Mutations in a minibinder against ribosomal protein uS15

A methionine set among the arginines of a helix marked the binding site on the target, small ribosomal subunit protein uS15. All structures and outcomes described here were predicted by computation, and none was checked by experiment.

Target sequence: MDKAKKQELMAKHARHEGDTGSPEVQIALLTERINHLNSHLKEHKKDHHSRRGLLMMVGKRRGLLNYLMREDIERYRAIIKELGLRK

Starting binder sequence: MSPKEEREAFIAKFKEDLREHFPEYAKSEEIRRLLKEDLKEALEKYIAEEDDPAEKAMLEKLYRLVEEQ

The binder had 69 residues in three helices. Each step applied a set of mutations to the incumbent, the best design up to that point. Target residues are marked as such, and all others belong to the binder.

(1) D17E+L34Y+E49R altered the first two helices. D17 had formed a salt bridge with target R52 and touched target M56, L34 had rested on target R62, and E49 had shared a backbone hydrogen bond with target K45. The variant was predicted to engage the target far less strongly than the starting design did. No reliable complex emerged. Crowding by the tyrosine, or an arginine facing a lysine, may have contributed.

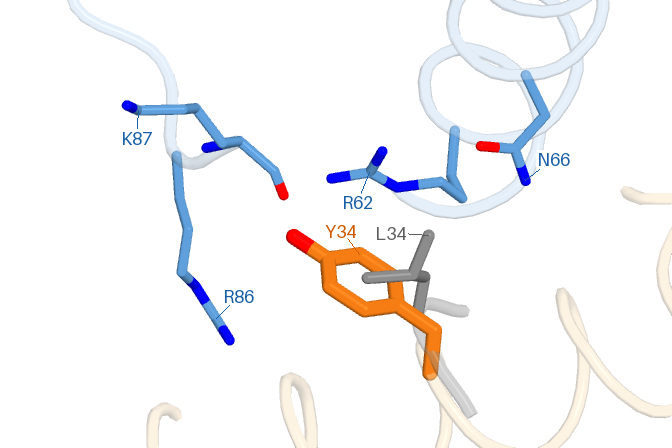
L34Y laid onto the earlier pose near target R62, N66, R86 and K87, with the old side chain gray, the new one orange and target residues blue. Each close-up shows one of several predicted models, with close polar atoms joined by dashes; the description keeps to bonds found in a majority of the models.

(2) F14N+Y25V+Y46I replaced three aromatic residues. In helix 1, F14 had covered target L55 and M56, and Y25 target G59 and K60. In helix 2, Y46 had hydrogen-bonded to target N38 and leaned on target R51. Modelled binding was greatly diminished. The mutant could not be placed with confidence, plausibly because the smaller side chains buried too little surface.

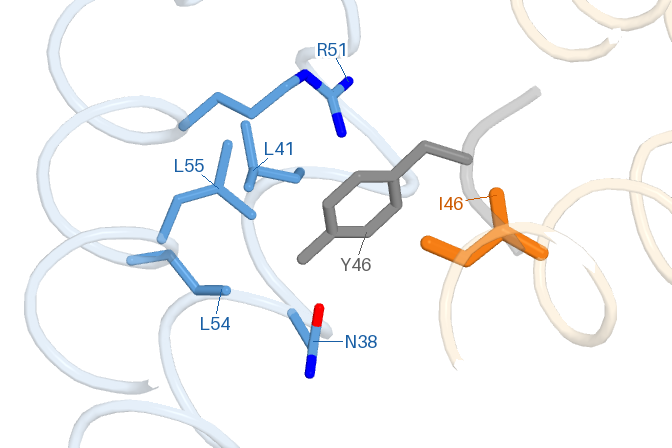
Y46I superimposed on the earlier pose, with target N38, L41, R51, L54 and L55.

(3) F10T+E55Y changed two neighbours of target H48. F10, in helix 1, had contacted target H48, R51 and R52, while E55, in helix 3, had hydrogen-bonded to that histidine and touched target K46. The binder's predicted hold loosened sharply. Its position became uncertain, and threonine may have been too small to stand in for the ring.

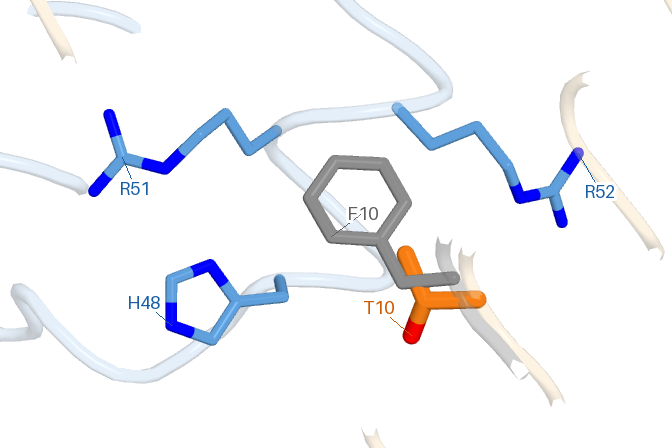
F10T beside target H48, R51 and R52.

(4) H21Q+E55D combined a change at H21 of helix 1, which had only grazed target M56, with a shorter acid beside target K46 and H48. Introducing the pair increased the computed affinity, and the variant became the incumbent. Q21 lay against target M56 and G59 and hydrogen-bonded to the methionine's backbone, while D55 formed a salt bridge with target K46. Either new polar contact could have explained the gain.

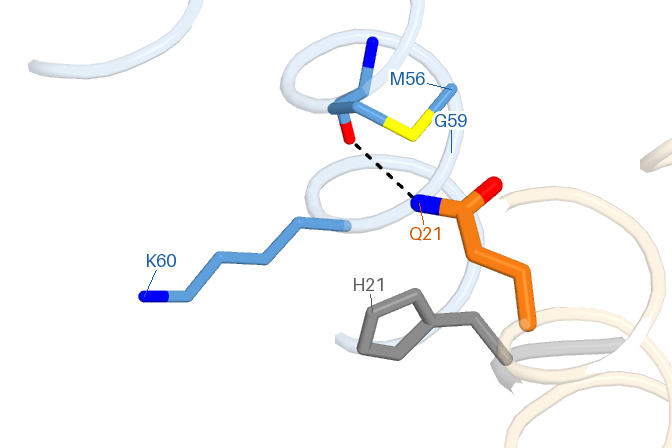
H21Q with target M56, G59 and K60.

(5) In Y46L+M58E, the tyrosine had contacted target N38, R51 and L55, and the helix 3 methionine target H48. The expected strength of binding shrank. L46 reached target R51 and L54, and both E58 and E50 paired with that arginine, but Q21 lost its hydrogen bond. The added salt bridges apparently did not make up for the contacts given up.

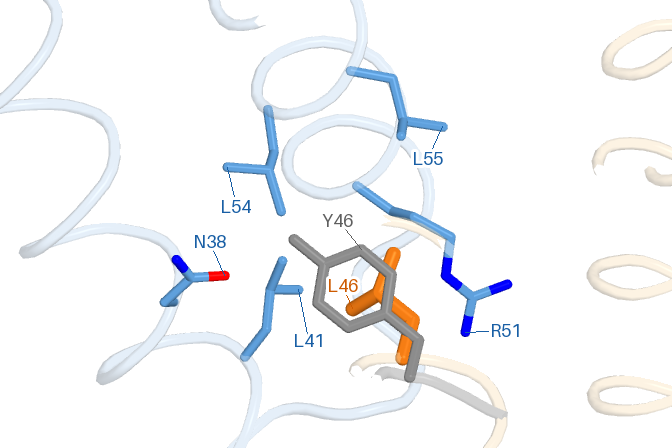
Y46L among target N38, L41, R51, L54 and L55.

(6) F10G+F14Q+L59D removed the rings lying on target H48, R51, R52, L55 and M56, along with a helix 3 leucine that had brushed target R51. The predicted affinity trailed the incumbent's by a wide margin. No dependable arrangement was found, probably because helix 1 lost much of its nonpolar face, although glycine could also have destabilized that helix.

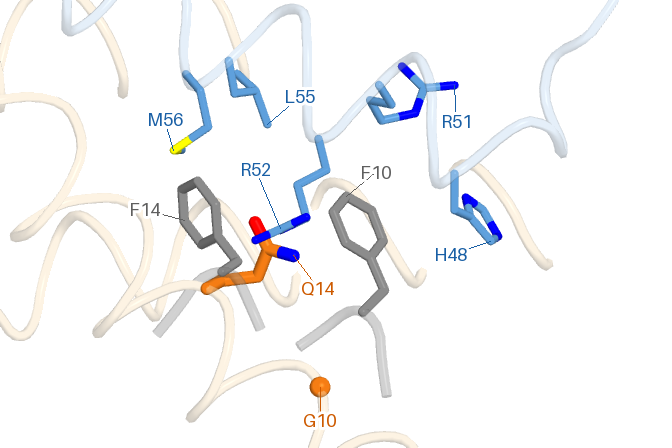
F14Q and F10G overlaid on the earlier pose, with target H48, R51, R52, L55 and M56.

(7) L34F+E37F put two rings on helix 2, where L34 had met target R62 and E37 had scarcely reached target R86. In the model, this variant engaged the target much less strongly than the incumbent did. Its contacts were unresolved, but as in step 1, an aromatic residue may have fitted poorly at position 34.

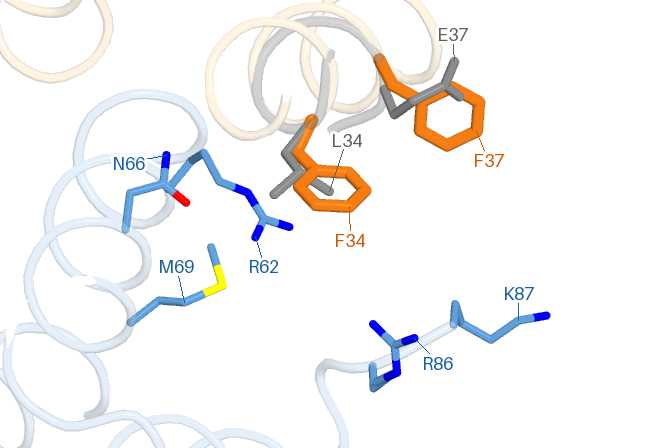
L34F and E37F near target R62, N66, M69, R86 and K87.

(8) Q21L+E41A replaced the glutamine bonded to the backbone of target M56 and a helix 2 glutamate paired with target R86. The mutant's predicted binding was diminished. L21 still touched target M56 and G59, but its side chain could not hydrogen-bond, and A41 made no lasting contact. Loss of either polar interaction could have been responsible.

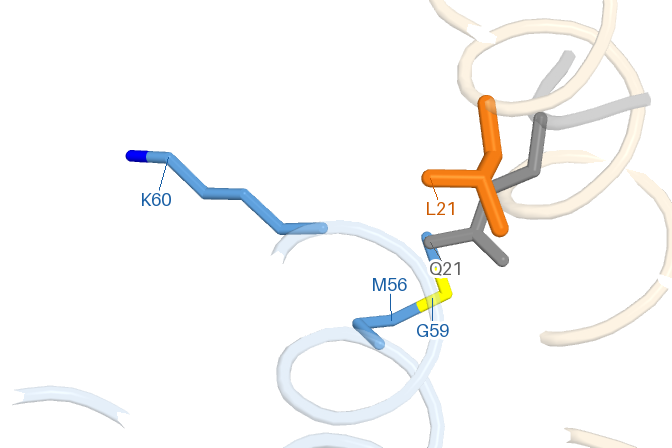
Q21L next to target M56, G59 and K60.

(9) D38P+L39F altered the middle of helix 2, where D38 had formed a salt bridge with target R62 and L39 had sat against target L55 and V58. The modelled hold on the target loosened drastically, leaving no trustworthy complex. Proline lacks the backbone amide hydrogen that a helix uses and may have distorted this one.

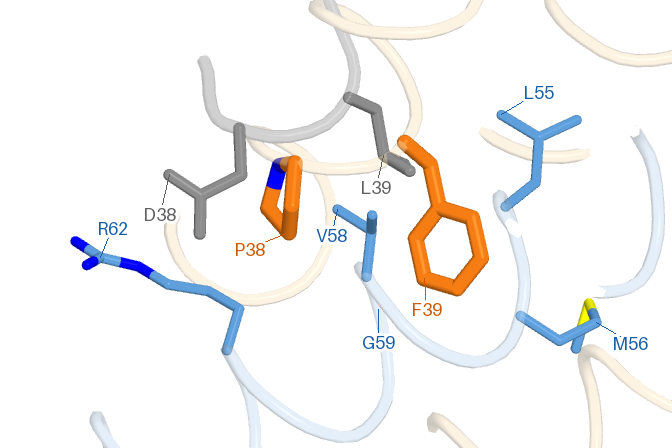
L39F and D38P facing target L55, M56, V58, G59 and R62.

(10) Q21V+Y25W+L35S changed three residues around target G59. Q21 had also contacted target M56, Y25 target K60 and G63, and L35 target R62. Introducing them greatly decreased the predicted affinity. No clear binding mode remained. Glycines leave a shallow patch on the target helix, and the new side chains perhaps no longer matched its shape.

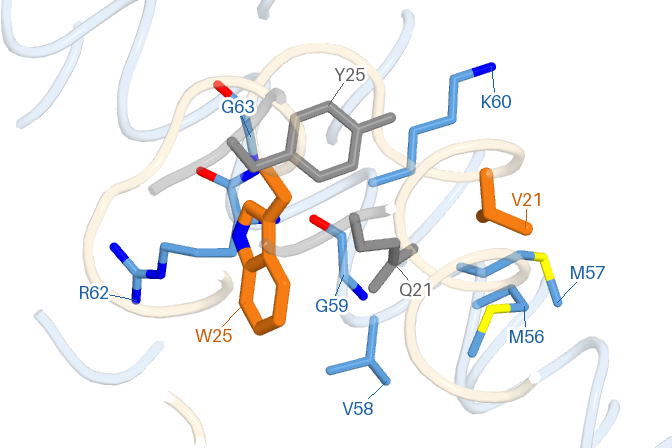
Q21V and Y25W placed on the earlier pose, along target M56, G59, K60, R62 and G63.

(11) Y46F+D55E removed the hydroxyl from a tyrosine hydrogen-bonded to target N38 and restored glutamate in place of the aspartate paired with target K46. The computed strength of binding grew, and this variant, still carrying Q21, became the incumbent. F46 nestled against target L41, R51, L54 and L55, while E55 touched target H48 and formed salt bridges with target R51 and R52. F10 and K13 gained contact with target M56. Phenylalanine plausibly suited the leucine patch and the longer acid the arginines, but their contributions were not separated.

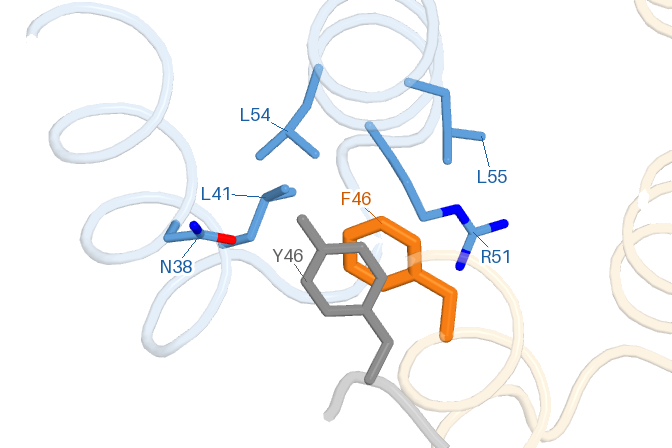
Y46F with target N38, L41, R51, L54 and L55.

(12) E37M+D38P replaced adjacent helix 2 acids, then paired with target R86 and R62, respectively. The expected affinity fell far short of the incumbent's. The binder had no well-defined placement, consistent again with disruption by proline, although two negative charges had also gone.

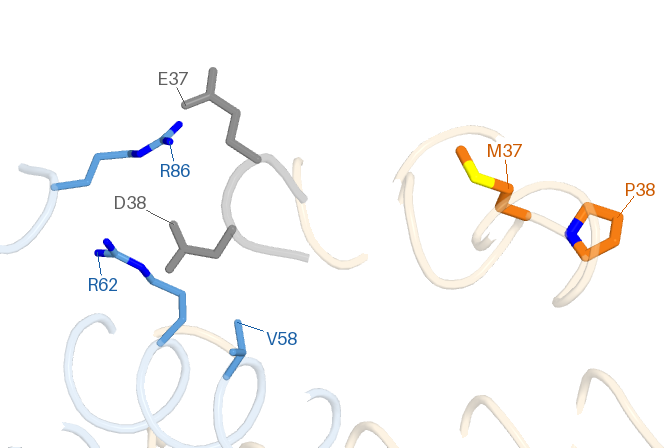
D38P and E37M mapped onto the earlier pose, with target V58, R62 and R86.

(13) In E6D+F10Q+D38Q, E6 of helix 1 had skimmed target R52, F10 had lain on target R52 and M56, and D38 had paired with target R62. The variant was predicted to engage the target far less strongly than the incumbent did. D6 had no stable contact and Q10 hardly reached target H48, whereas Q38 touched target V58 and hydrogen-bonded to target R62. Loss of the ring seemed a likely cause, in line with steps 3 and 6.

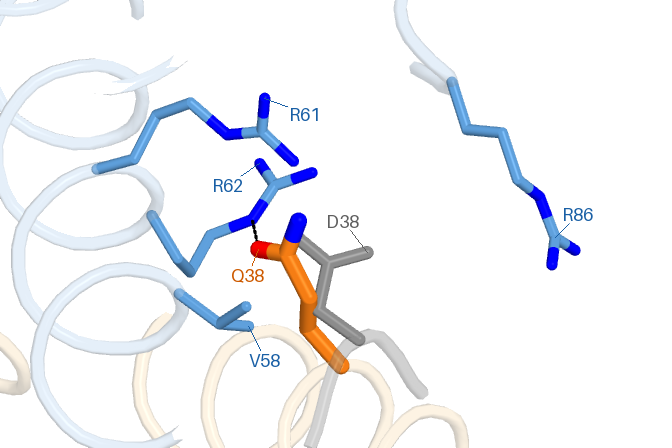
D38Q beside target V58, R61, R62 and R86.

(14) E55L+L59E exchanged an acid and a leucine in helix 3. E55 had contacted target H48, R51 and R52, and L59 had rested on target R51. Predicted binding was roughly preserved, and the incumbent was retained. The binder shifted, with L55 against target K45 and E59 paired with target R51. The relocated acid may have compensated for the one removed.

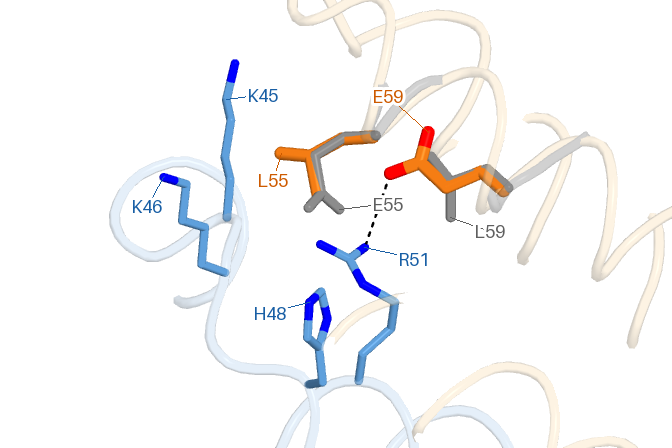
E55L and L59E with target K45, K46, H48 and R51, the old binder laid onto the new pose.

(15) I31A+D38T+E68A changed helices 2 and 3. I31 had contacted target N66, M69 and R70, D38 had paired with target R62, and E68 had had no regular partner on the target. The predicted hold tightened, and all three mutations were carried forward. A31 sat against target N66 with a backbone hydrogen bond, T38 lay on target V58 and R62, and A68 stayed out of contact. F10 and F14 gained target L55, and E24 a backbone hydrogen bond with target R70. The small alanine may have allowed a closer approach, and the salt bridge at position 38 appeared dispensable in this setting.

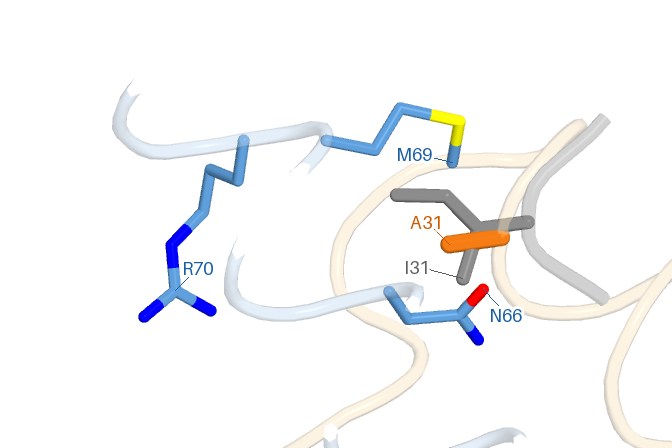
I31A near target N66, M69 and R70.

(16) L39Q+F46Y added polar groups to helix 2, where L39 had lightly touched target L55 and G59, and F46 had covered target R51, L54 and L55. Introducing the pair decreased the modelled affinity severely, and no credible complex was obtained. Because earlier designs had accommodated Y46, suspicion fell more on Q39, which may have disturbed the binder's own packing.

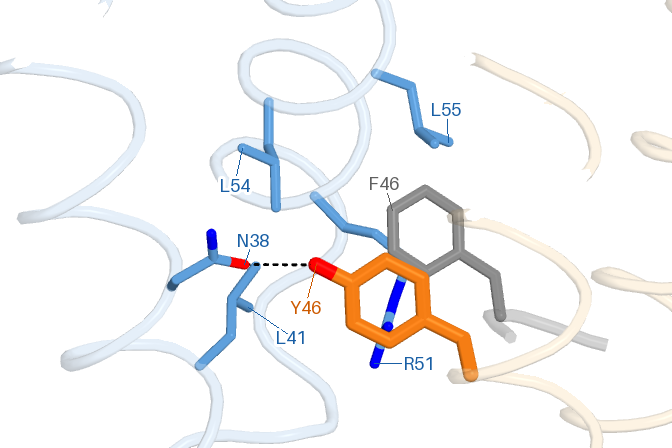
F46Y among target N38, L41, R51, L54 and L55.

(17) L34Q+M58D replaced the leucine lying on target R62 and M69 and the methionine lying on target R52. The predicted strength of binding shrank. Q34 made only glancing contact with target R62, N66 and M69, and D58 found no steady partner. Both positions seemed to benefit from nonpolar contact, which the hydrocarbon stem of an arginine can offer.

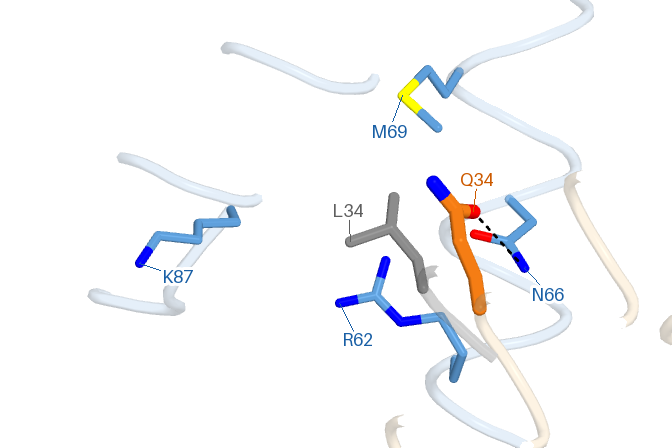
L34Q with target R62, N66, M69 and K87.

(18) F10L+L34E changed the ring spanning target R52, L55 and M56 and the leucine on target R62 and M69. The computed affinity trailed that of the incumbent. L10 touched target H48 and R52, and E34 hydrogen-bonded to target N66, while E24 and Y25 lost their backbone hydrogen bonds with the target. Reduced coverage of the target's nonpolar residues probably outweighed a regained salt bridge between D17 and target R52.

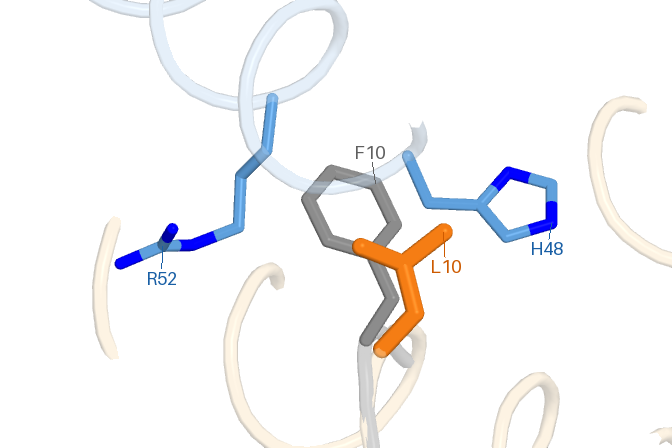
F10L beside target H48 and R52, the old binder superimposed on the new pose.

The best design overall came from step 15. It carried H21Q+I31A+D38T+Y46F+E68A and was predicted to bind far better than the start, with a confidently modelled interface.

Final binder sequence: MSPKEEREAFIAKFKEDLREQFPEYAKSEEARRLLKETLKEALEKFIAEEDDPAEKAMLEKLYRLVEAQ

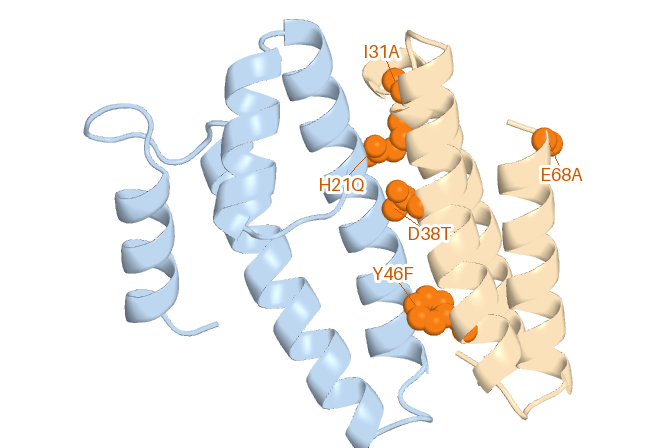
The whole final complex, with the target pale blue, the binder pale orange and side chains that differ from the start as orange spheres.

Taken together, the predictions favored a largely nonpolar binder face, despite the site's many arginines. Phenylalanines at 10, 14 and 46, with L43, covered target L54, L55 and M56. L34, L35 and T38 gathered around target R62, Y25 lay over target G63 and Y67, and a small residue at 31 suited target N66. Acids were favored near target R51 and R52, where E50 and E55 supplied the salt bridges, and an acid at 59 appeared able to replace the one at 55. Glutamine at 21 accompanied an early gain but was not among the final contacts.

The predictions disfavored variants with proline in helix 2, smaller or polar residues at 10 and 14, aliphatic residues at 46, or aromatic or polar replacements for L34 and L39. Because every step combined mutations, these preferences remained inferences from recurring patterns.